The target is a DUF427 domain-containing protein from Penicillium, possibly a single domain of it.

Target sequence: MPRALAKIGNRIIAETATWKIVEHNVYFPRSAIIDDSILQGSDQSTFCSWKGYASYWHLKVDGRTLENAAWYYRDPYDAAADIKDHVAFYKDSVQIIQES

Starting nanobody, numbered sequentially along the chain: QVQLVESGGGLVQAGGSLRLSCAVSGRTSSIDSAGWFRQAPGKEREFVATILLADGFALYADSVKGRFTISRDTAKNMVFLQMNSLKIEDTALYYCAVRVNVPGSISRQPAAYDYWGQGTQVTVSS

Backbone model:
Amino acid sequence: MPRALAKIGNRIIAETATWKIVEHNVYFPRSAIIDDSILQGSDQSTFCSWKGYASYWHLKVDGRTLENAAWYYRDPYDAAADIKDHVAFYKDSVQIIQES
Amino acid sequence: QVQLVESGGGLVQAGGSLRLSCAVSGRTSSIDSAGWFRQAPGKEREFVATILLADGFALYADSVKGRFTISRDTAKNMVFLQMNSLKIEDTALYYCAVRVNVPGSISRQPAAYDYWGQGTQVTVSS
């Protein structure tokens, strides 16, 4: 069965049977986050000319804070509307696994 | 308040190994994480590896995973970067850096680091 996973160490932090791939990044539906308490708001914002402004999460897991390790588009431009509020992770901070 | 001195750089053939050291002095009790960054001519400083000093949790840039290992010796105030299977594209000036007063917090972004060393040159030849 197809699924996508996000892991930090042995801990699965996101899991879904439905995801999007944009520019080689896996975008998890917001509901795929297993424990919302790992998400801490960040003041960081970045701009993409066709997706819009990204907002960021810090990830707080097992007494650690991985700063700005996840991003999402709250109000994406029309071309990226399908990833609205989906969460993507930096692969140097979070292991991403796709299973078919 | 914190001084960092890198050493261990040099010229090495592709496929070879080097171990970089970072000696940390001054007010070391406030240091929570340390990292290695590198800069090739004409490029921005890029993340290589970082380690949380309290428990040794480490993150690596995808380009170095499996080849480089960051470690620390907290008793000696040393941070190390073991570099194996070196490639020509690893050629750069390597900097160590530390973050202070952010317990449990780790970052791959250069802007998050408070004190920097002067760098040590690593040159990988074919």

Nothing here was measured in the laboratory: all structures and binding effects are computational predictions.

## Mutant 1: Asp55Glu and Ser105Phe

The binder's Asp55, in CDR2, forms a salt bridge with target Arg64, while Ser105, in CDR3, hydrogen-bonds to target Glu67. One would expect this mutant to bind far more weakly than the starting design.

No reliable binding geometry emerges. The longer glutamate may misalign the salt bridge, or phenylalanine may be too bulky beside Glu67. Neither substitution is carried forward.

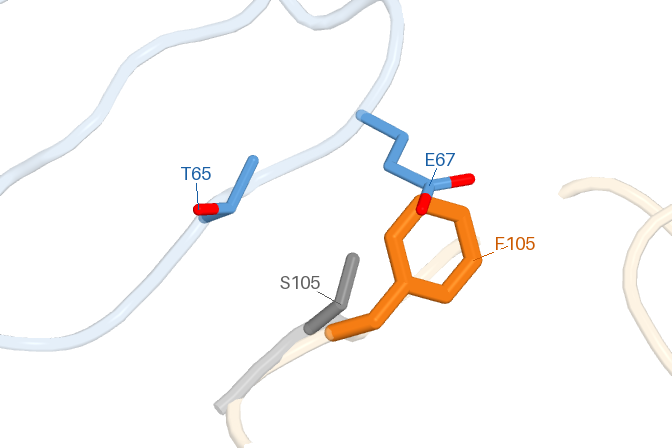
Ser105Phe overlaid on the starting pose near target Thr65 and Glu67, with the old side chain gray, the new one orange and target residues blue. Only one of the repeated predictions is pictured each time, with dashes for its possible hydrogen bonds; some don't hold up in repeat predictions, and the text doesn't count them.

## Mutant 2: Pro103Lys and Arg108Ile

In CDR3, Pro103 makes no persistent target contact, whereas Arg108 lies against target Tyr90 and forms a salt bridge with target Asp92. Under these substitutions, the interface is predicted to become stronger, and the mutant becomes the current lead.

Lys103 also has no lasting contact. Ile108 gives up the salt bridge but rests against both Tyr90 and Asp92. Elsewhere in the binder, Asp62 gains a backbone hydrogen bond to Asp92, and Ser105 packs against Glu67 as Ser107 eases away from it. A compact hydrophobic residue may fit better at 108, although losing the proline could also help the loop settle.

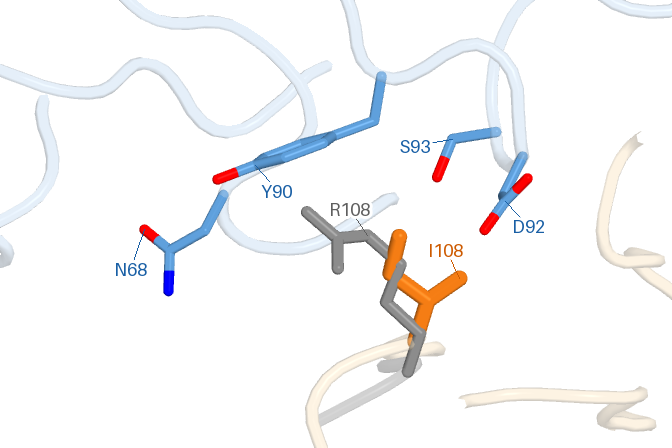
Arg108Ile with target Asn68, Tyr90, Asp92 and Ser93.

## Mutant 3: Leu59Lys and Gln109Glu

Leu59, in CDR2, sits against target Ser93, and Gln109, in CDR3, only grazes target Gln44, Asn68 and Tyr90. The mutant's predicted affinity falls far below that of the current lead, which stays in place.

The model cannot place this binder with confidence. Both substitutions introduce charge, and covering a charged group at an interface is costly without a good partner, so either could be responsible.

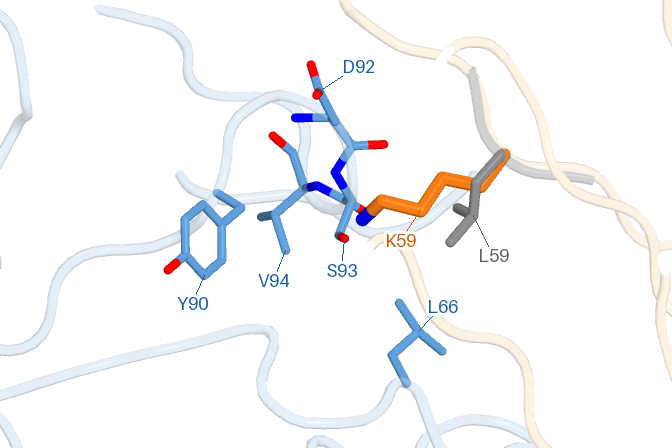
Leu59Lys overlaid on the lead's pose, with target Leu66, Tyr90, Asp92, Ser93 and Val94.

## Mutant 4: Ser105Thr and Gln109Asn

The binder's Ser105 rests against target Glu67, and Gln109 makes only its glancing contacts. Computed against the current lead, binding is about level, and the lead is unchanged.

Thr105 reaches target Thr65 as well as Glu67, while the shorter Asn109 has no steady hold on the target. A small gain may offset a small loss, or neither change may matter much.

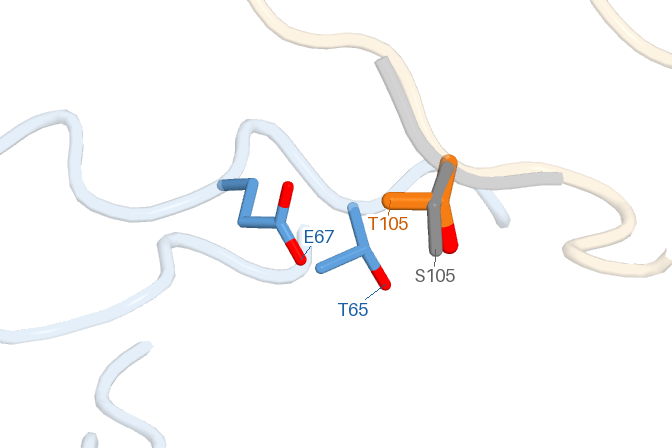
Ser105Thr beside target Thr65 and Glu67.

## Mutant 5: Arg99Lys

Arg99, in CDR3, forms a salt bridge with target Glu67. Carrying lysine here, the binder is predicted to attach less firmly than the current lead, so arginine stays.

Lys99 still forms the salt bridge, which suggests that charge alone is not enough. Arginine reaches further, and its flat guanidinium group can pair with both oxygens of a carboxylate, a geometry that may suit Glu67 better.

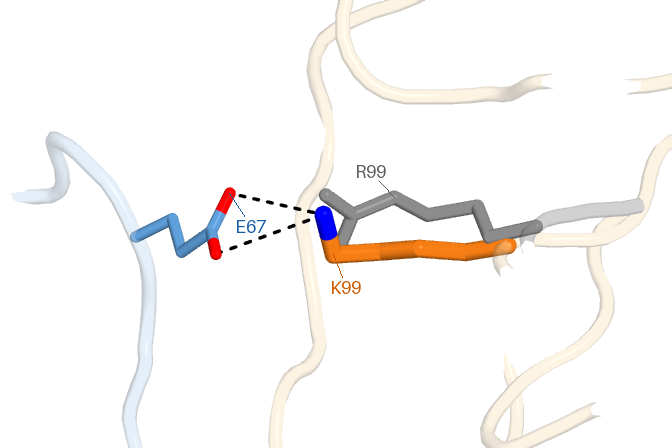
Arg99Lys with target Glu67.

## Mutant 6: Leu59Phe

This substitution replaces the binder leucine that lies against target Ser93 with an aromatic residue. One would expect much weaker binding than with the current lead, and Leu59 is retained.

The prediction yields no dependable arrangement of the complex. As the only change, Leu59Phe accounts for the result. Phenylalanine is also hydrophobic, so the likely problem is size or shape: a rigid ring may not fit where leucine does.

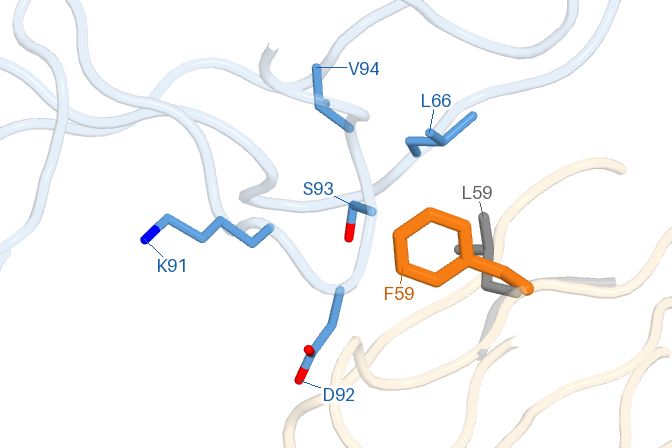
Leu59Phe overlaid on the lead's pose, with target Leu66, Lys91, Asp92, Ser93 and Val94.

## Mutant 7: Leu59Gln and Ile106Val

Leu59 contacts target Ser93. Ile106, in CDR3, makes backbone-to-backbone hydrogen bonds with target Thr65 and Glu67 and rests its side chain against target Leu66, on a strand. Under this pair, the modelled interface becomes much weaker, and the current lead stands.

No trustworthy complex is obtained. Glutamine puts a polar group where leucine was, and valine removes a carbon from the side chain facing Leu66. Both could loosen nonpolar packing, but their effects cannot be separated.

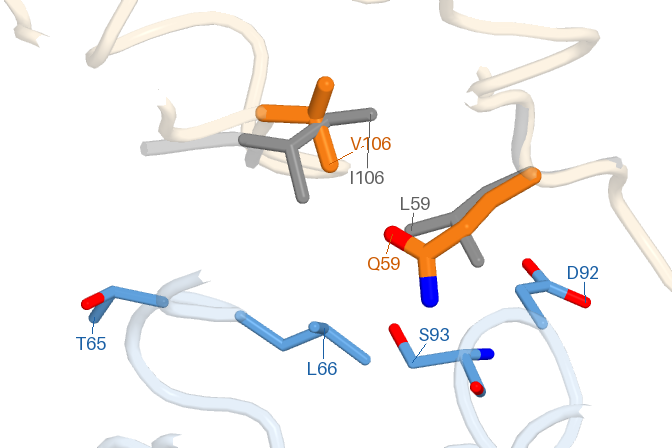
Ile106Val and Leu59Gln overlaid on the lead's pose, with target Thr65, Leu66, Asp92 and Ser93.

## Mutant 8: Gly104His and Ser107Tyr

In CDR3, Gly104 hydrogen-bonds backbone to backbone with target Thr65, and Ser107 just brushes target Glu67. Predicted affinity drops steeply relative to the current lead, and neither substitution is kept.

The binder's position is left uncertain. Rings now replace small residues on either side of Ile106, and one or both may crowd the stretch of loop that pairs with the target's backbone.

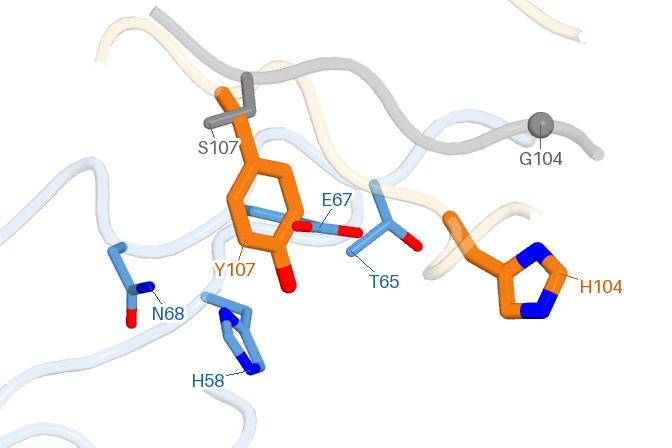
Gly104His and Ser107Tyr overlaid on the lead's pose, with target His58, Thr65, Glu67 and Asn68.

## Mutant 9: Gly104Asn

Here the only change is to the binder glycine whose backbone bonds to target Thr65. The computed outcome is positive for binding, and this mutant becomes the current lead.

Asn104 keeps the same hydrogen bond and adds no contact of its own, so its contacts do not explain the gain. Asparagine is less flexible than glycine yet tolerates many of the same turn conformations, and it may steady the loop in its bound shape. Histidine would also restrict the backbone, but it is bulkier and was tested only alongside Ser107Tyr.

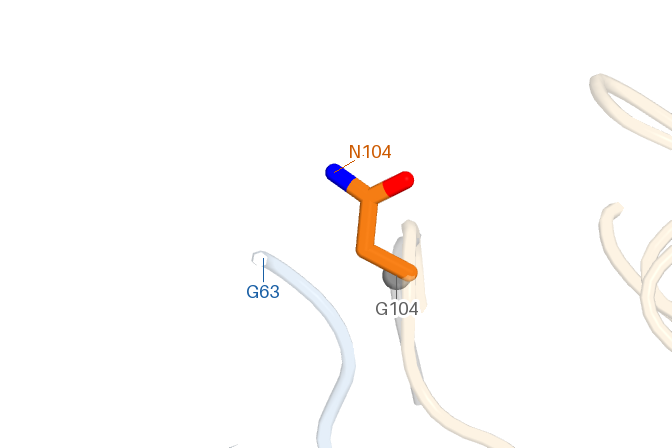
Gly104Asn near target Gly63.

## Mutant 10: Leu59Val and Ser105Ile

The binder's Leu59 lies against target Ser93, and Ser105 against target Glu67. Carrying these substitutions, the binder is expected to attach far less firmly than the current lead, which is retained.

Val59 only skims target Asp92 and Ser93. Ile105 still contacts Glu67, and binder Gln109 loses a hydrogen bond that it makes to target Asn68 in the lead. Valine's shorter reach is a plausible cause, since every replacement of Leu59 has fared badly, though Ile105 may contribute.

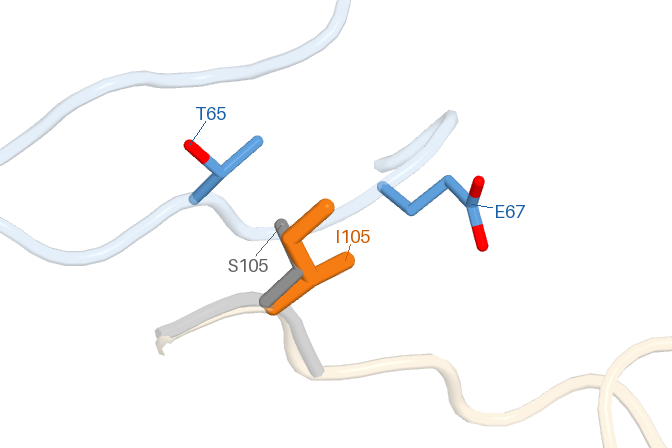
Ser105Ile beside target Thr65 and Glu67.

## Mutant 11: Asn104Gly and Ile106Val

The backbone of binder Asn104 bonds to target Thr65, while that of Ile106 bonds to Thr65 and Glu67, with its side chain against Leu66. One would expect this mutant to bind much more weakly than the current lead, so both substitutions are dropped.

All these contacts survive, leaving the size of the loss unexplained. Restoring glycine undoes a favorable substitution and probably accounts for part of it. Valine may also cover Leu66 less fully than isoleucine.

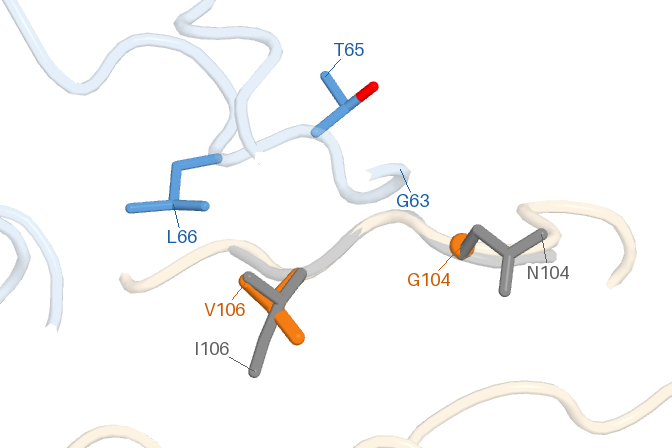
Ile106Val and Asn104Gly with target Gly63, Thr65 and Leu66.

## Mutant 12: Leu53Ile and Ser105Val

Leu53, in CDR2, has no consistent target contact, and Ser105 rests against target Glu67. Under these substitutions, the predicted interface becomes stronger, making this the current lead.

Ile53 likewise makes no steady contact, whereas Val105 lies against both target Thr65 and Glu67. Binder Gln109 loses its hydrogen bond to target Asn68, so that bond appears dispensable. Valine's small, branched side chain favors an extended backbone and may suit this spot. However, threonine made the same contacts in a mutant with no net gain, and Ile53 could be helping indirectly.

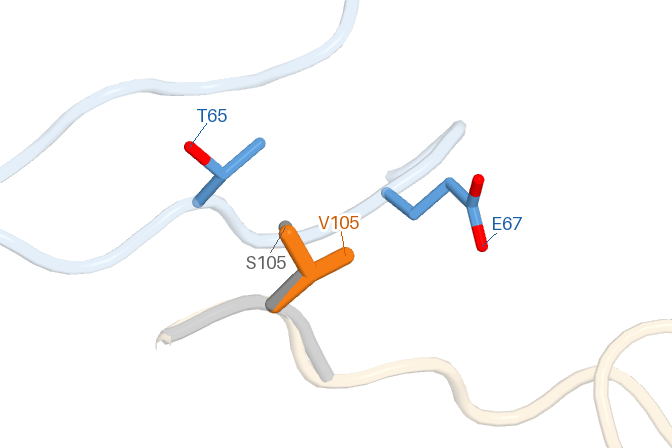
Ser105Val beside target Thr65 and Glu67.

## Mutant 13: Ala111Lys

Ala111, in CDR3, makes no lasting contact with the target. With lysine in its place, predicted affinity roughly matches the current lead, and the substitution is not adopted.

Lys111 forms a new hydrogen bond to Gln44, in a target loop. Such a bond may offer little net benefit because it replaces bonds to water and restrains a flexible side chain.

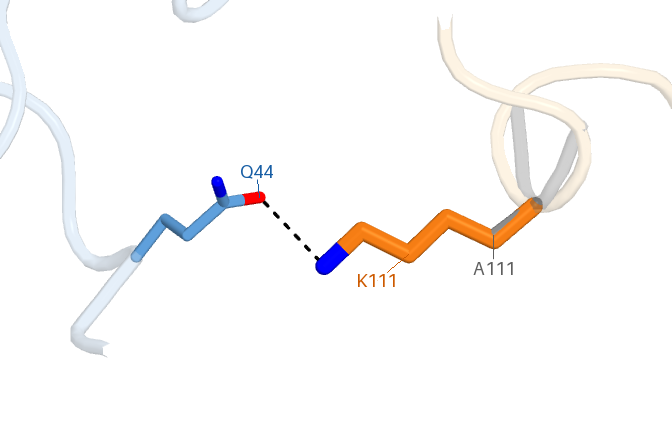
Ala111Lys with target Gln44.

## Mutant 14: Asn104Phe and Gln109Arg

The binder's Asn104 bonds through its backbone to target Thr65, and Gln109 lightly touches target Gln44 and Asn68. Computed against the current lead, the outcome is negative for binding, so the lead remains.

Phe104 preserves the backbone bond, and Arg109 both hydrogen-bonds to and lies against target Tyr90. The added contacts do not explain a decline. Phenylalanine may support the loop's shape less well than asparagine, or arginine may cost more to accommodate than it returns.

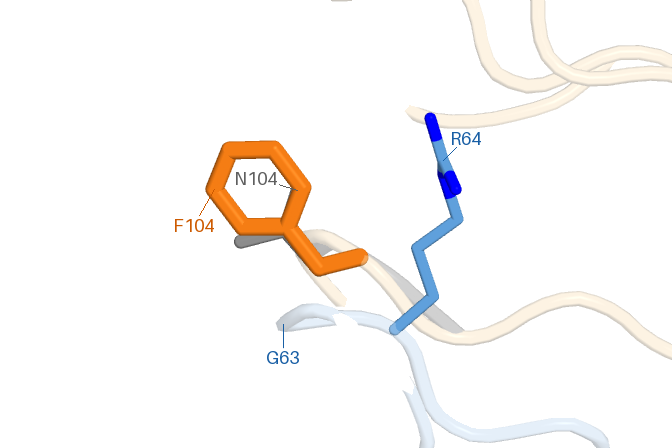
Asn104Phe near target Gly63 and Arg64.

## Mutant 15: Asn104Gly and Val105Ser

These substitutions restore the starting residues at binder position 104, whose backbone bonds to target Thr65, and at 105, where valine lies against Thr65 and Glu67. Carrying both, the binder is predicted to attach far less firmly, and the current lead is kept.

Gly104 retains the backbone bond. Ser105 touches and hydrogen-bonds to Glu67 but no longer packs against Thr65. Ile53 is still present, so it cannot sustain the lead's performance alone. Asn104 and Val105 together probably provide a better-ordered, closer-fitting loop.

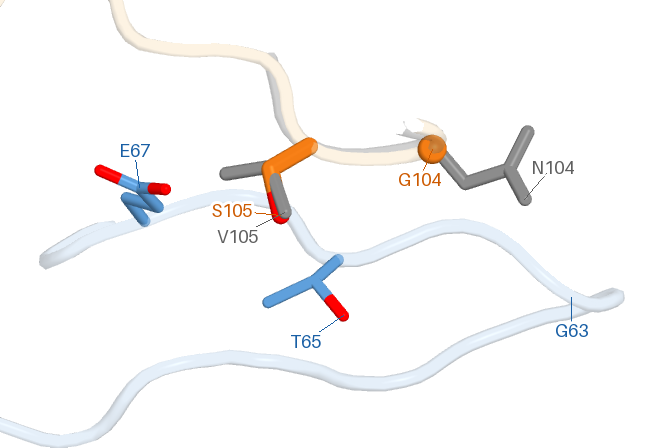
Asn104Gly and Val105Ser with target Gly63, Thr65 and Glu67.

## Mutant 16: Ser107Arg and Gln109Leu

In CDR3, Ser107 grazes target Glu67, and Gln109 grazes target Gln44 and Asn68. One would expect this mutant to bind far more weakly than the current lead, and it is set aside.

No convincing bound arrangement is found. Although arginine could in principle pair with Glu67, this is the second large residue at 107 to accompany such a result, suggesting limited room. Leucine may also be ill suited to the polar neighbors of 109.

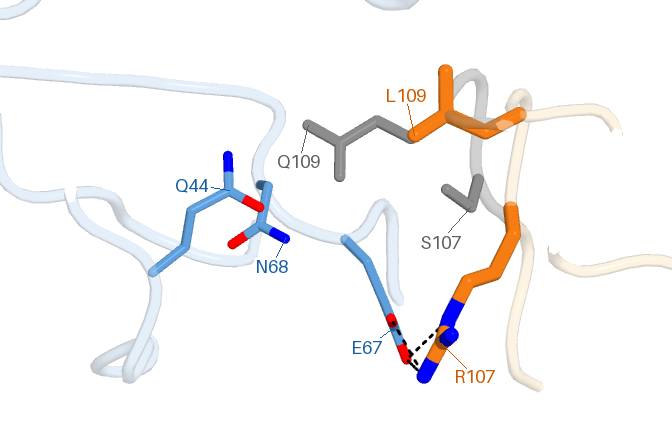
Ser107Arg and Gln109Leu overlaid on the lead's pose, with target Gln44, Glu67 and Asn68.

## The final design and what the target wants

The best design is mutant 12, which carries Leu53Ile, Pro103Lys, Gly104Asn, Ser105Val and Arg108Ile. It has a confidently modelled interface and is predicted to bind far better than the starting nanobody.

Final sequence: QVQLVESGGGLVQAGGSLRLSCAVSGRTSSIDSAGWFRQAPGKEREFVATILIADGFALYADSVKGRFTISRDTAKNMVFLQMNSLKIEDTALYYCAVRVNVKNVISIQPAAYDYWGQGTQVTVSS

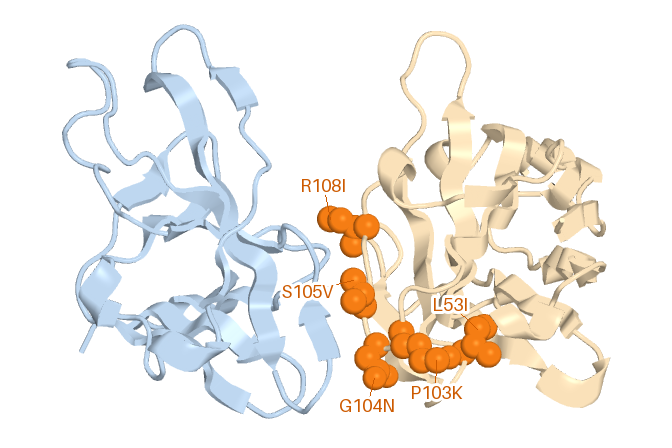
The final complex, with the target pale blue, the binder pale orange and side chains that differ from the start shown as orange spheres.

The predictions favor a CDR3 that pairs its backbone with target Thr65 and Glu67 through binder positions 104 and 106. They prefer asparagine to glycine at 104, and arginine to lysine at 99 for the salt bridge with Glu67. Compact hydrophobic residues appear to suit the rest of this stretch: Val105 against Thr65 and Glu67, Ile106 against Leu66, and Ile108 against Tyr90 and Asp92, although none was tested alone.

Outside CDR3, the favored design surrounds target Arg64 with binder Leu52, Phe57 and the negative charge of Asp55. It holds the target loop from Lys91 to Ser93 with Leu59 and the framework residues Phe47, Asp62 and Lys65. Of these binder positions, only 55 and 59 were varied.

The predictions argue against replacing Leu59, most clearly with an aromatic ring. With less certainty, because the substitutions came in pairs, they disfavor lengthening Asp55, shortening Ile106 and placing large residues at 104, 105 or 107. Extra hydrogen bonds from 109 or 111 bring no evident gain, so the fit of the central loop appears to matter more than added polar contacts around it.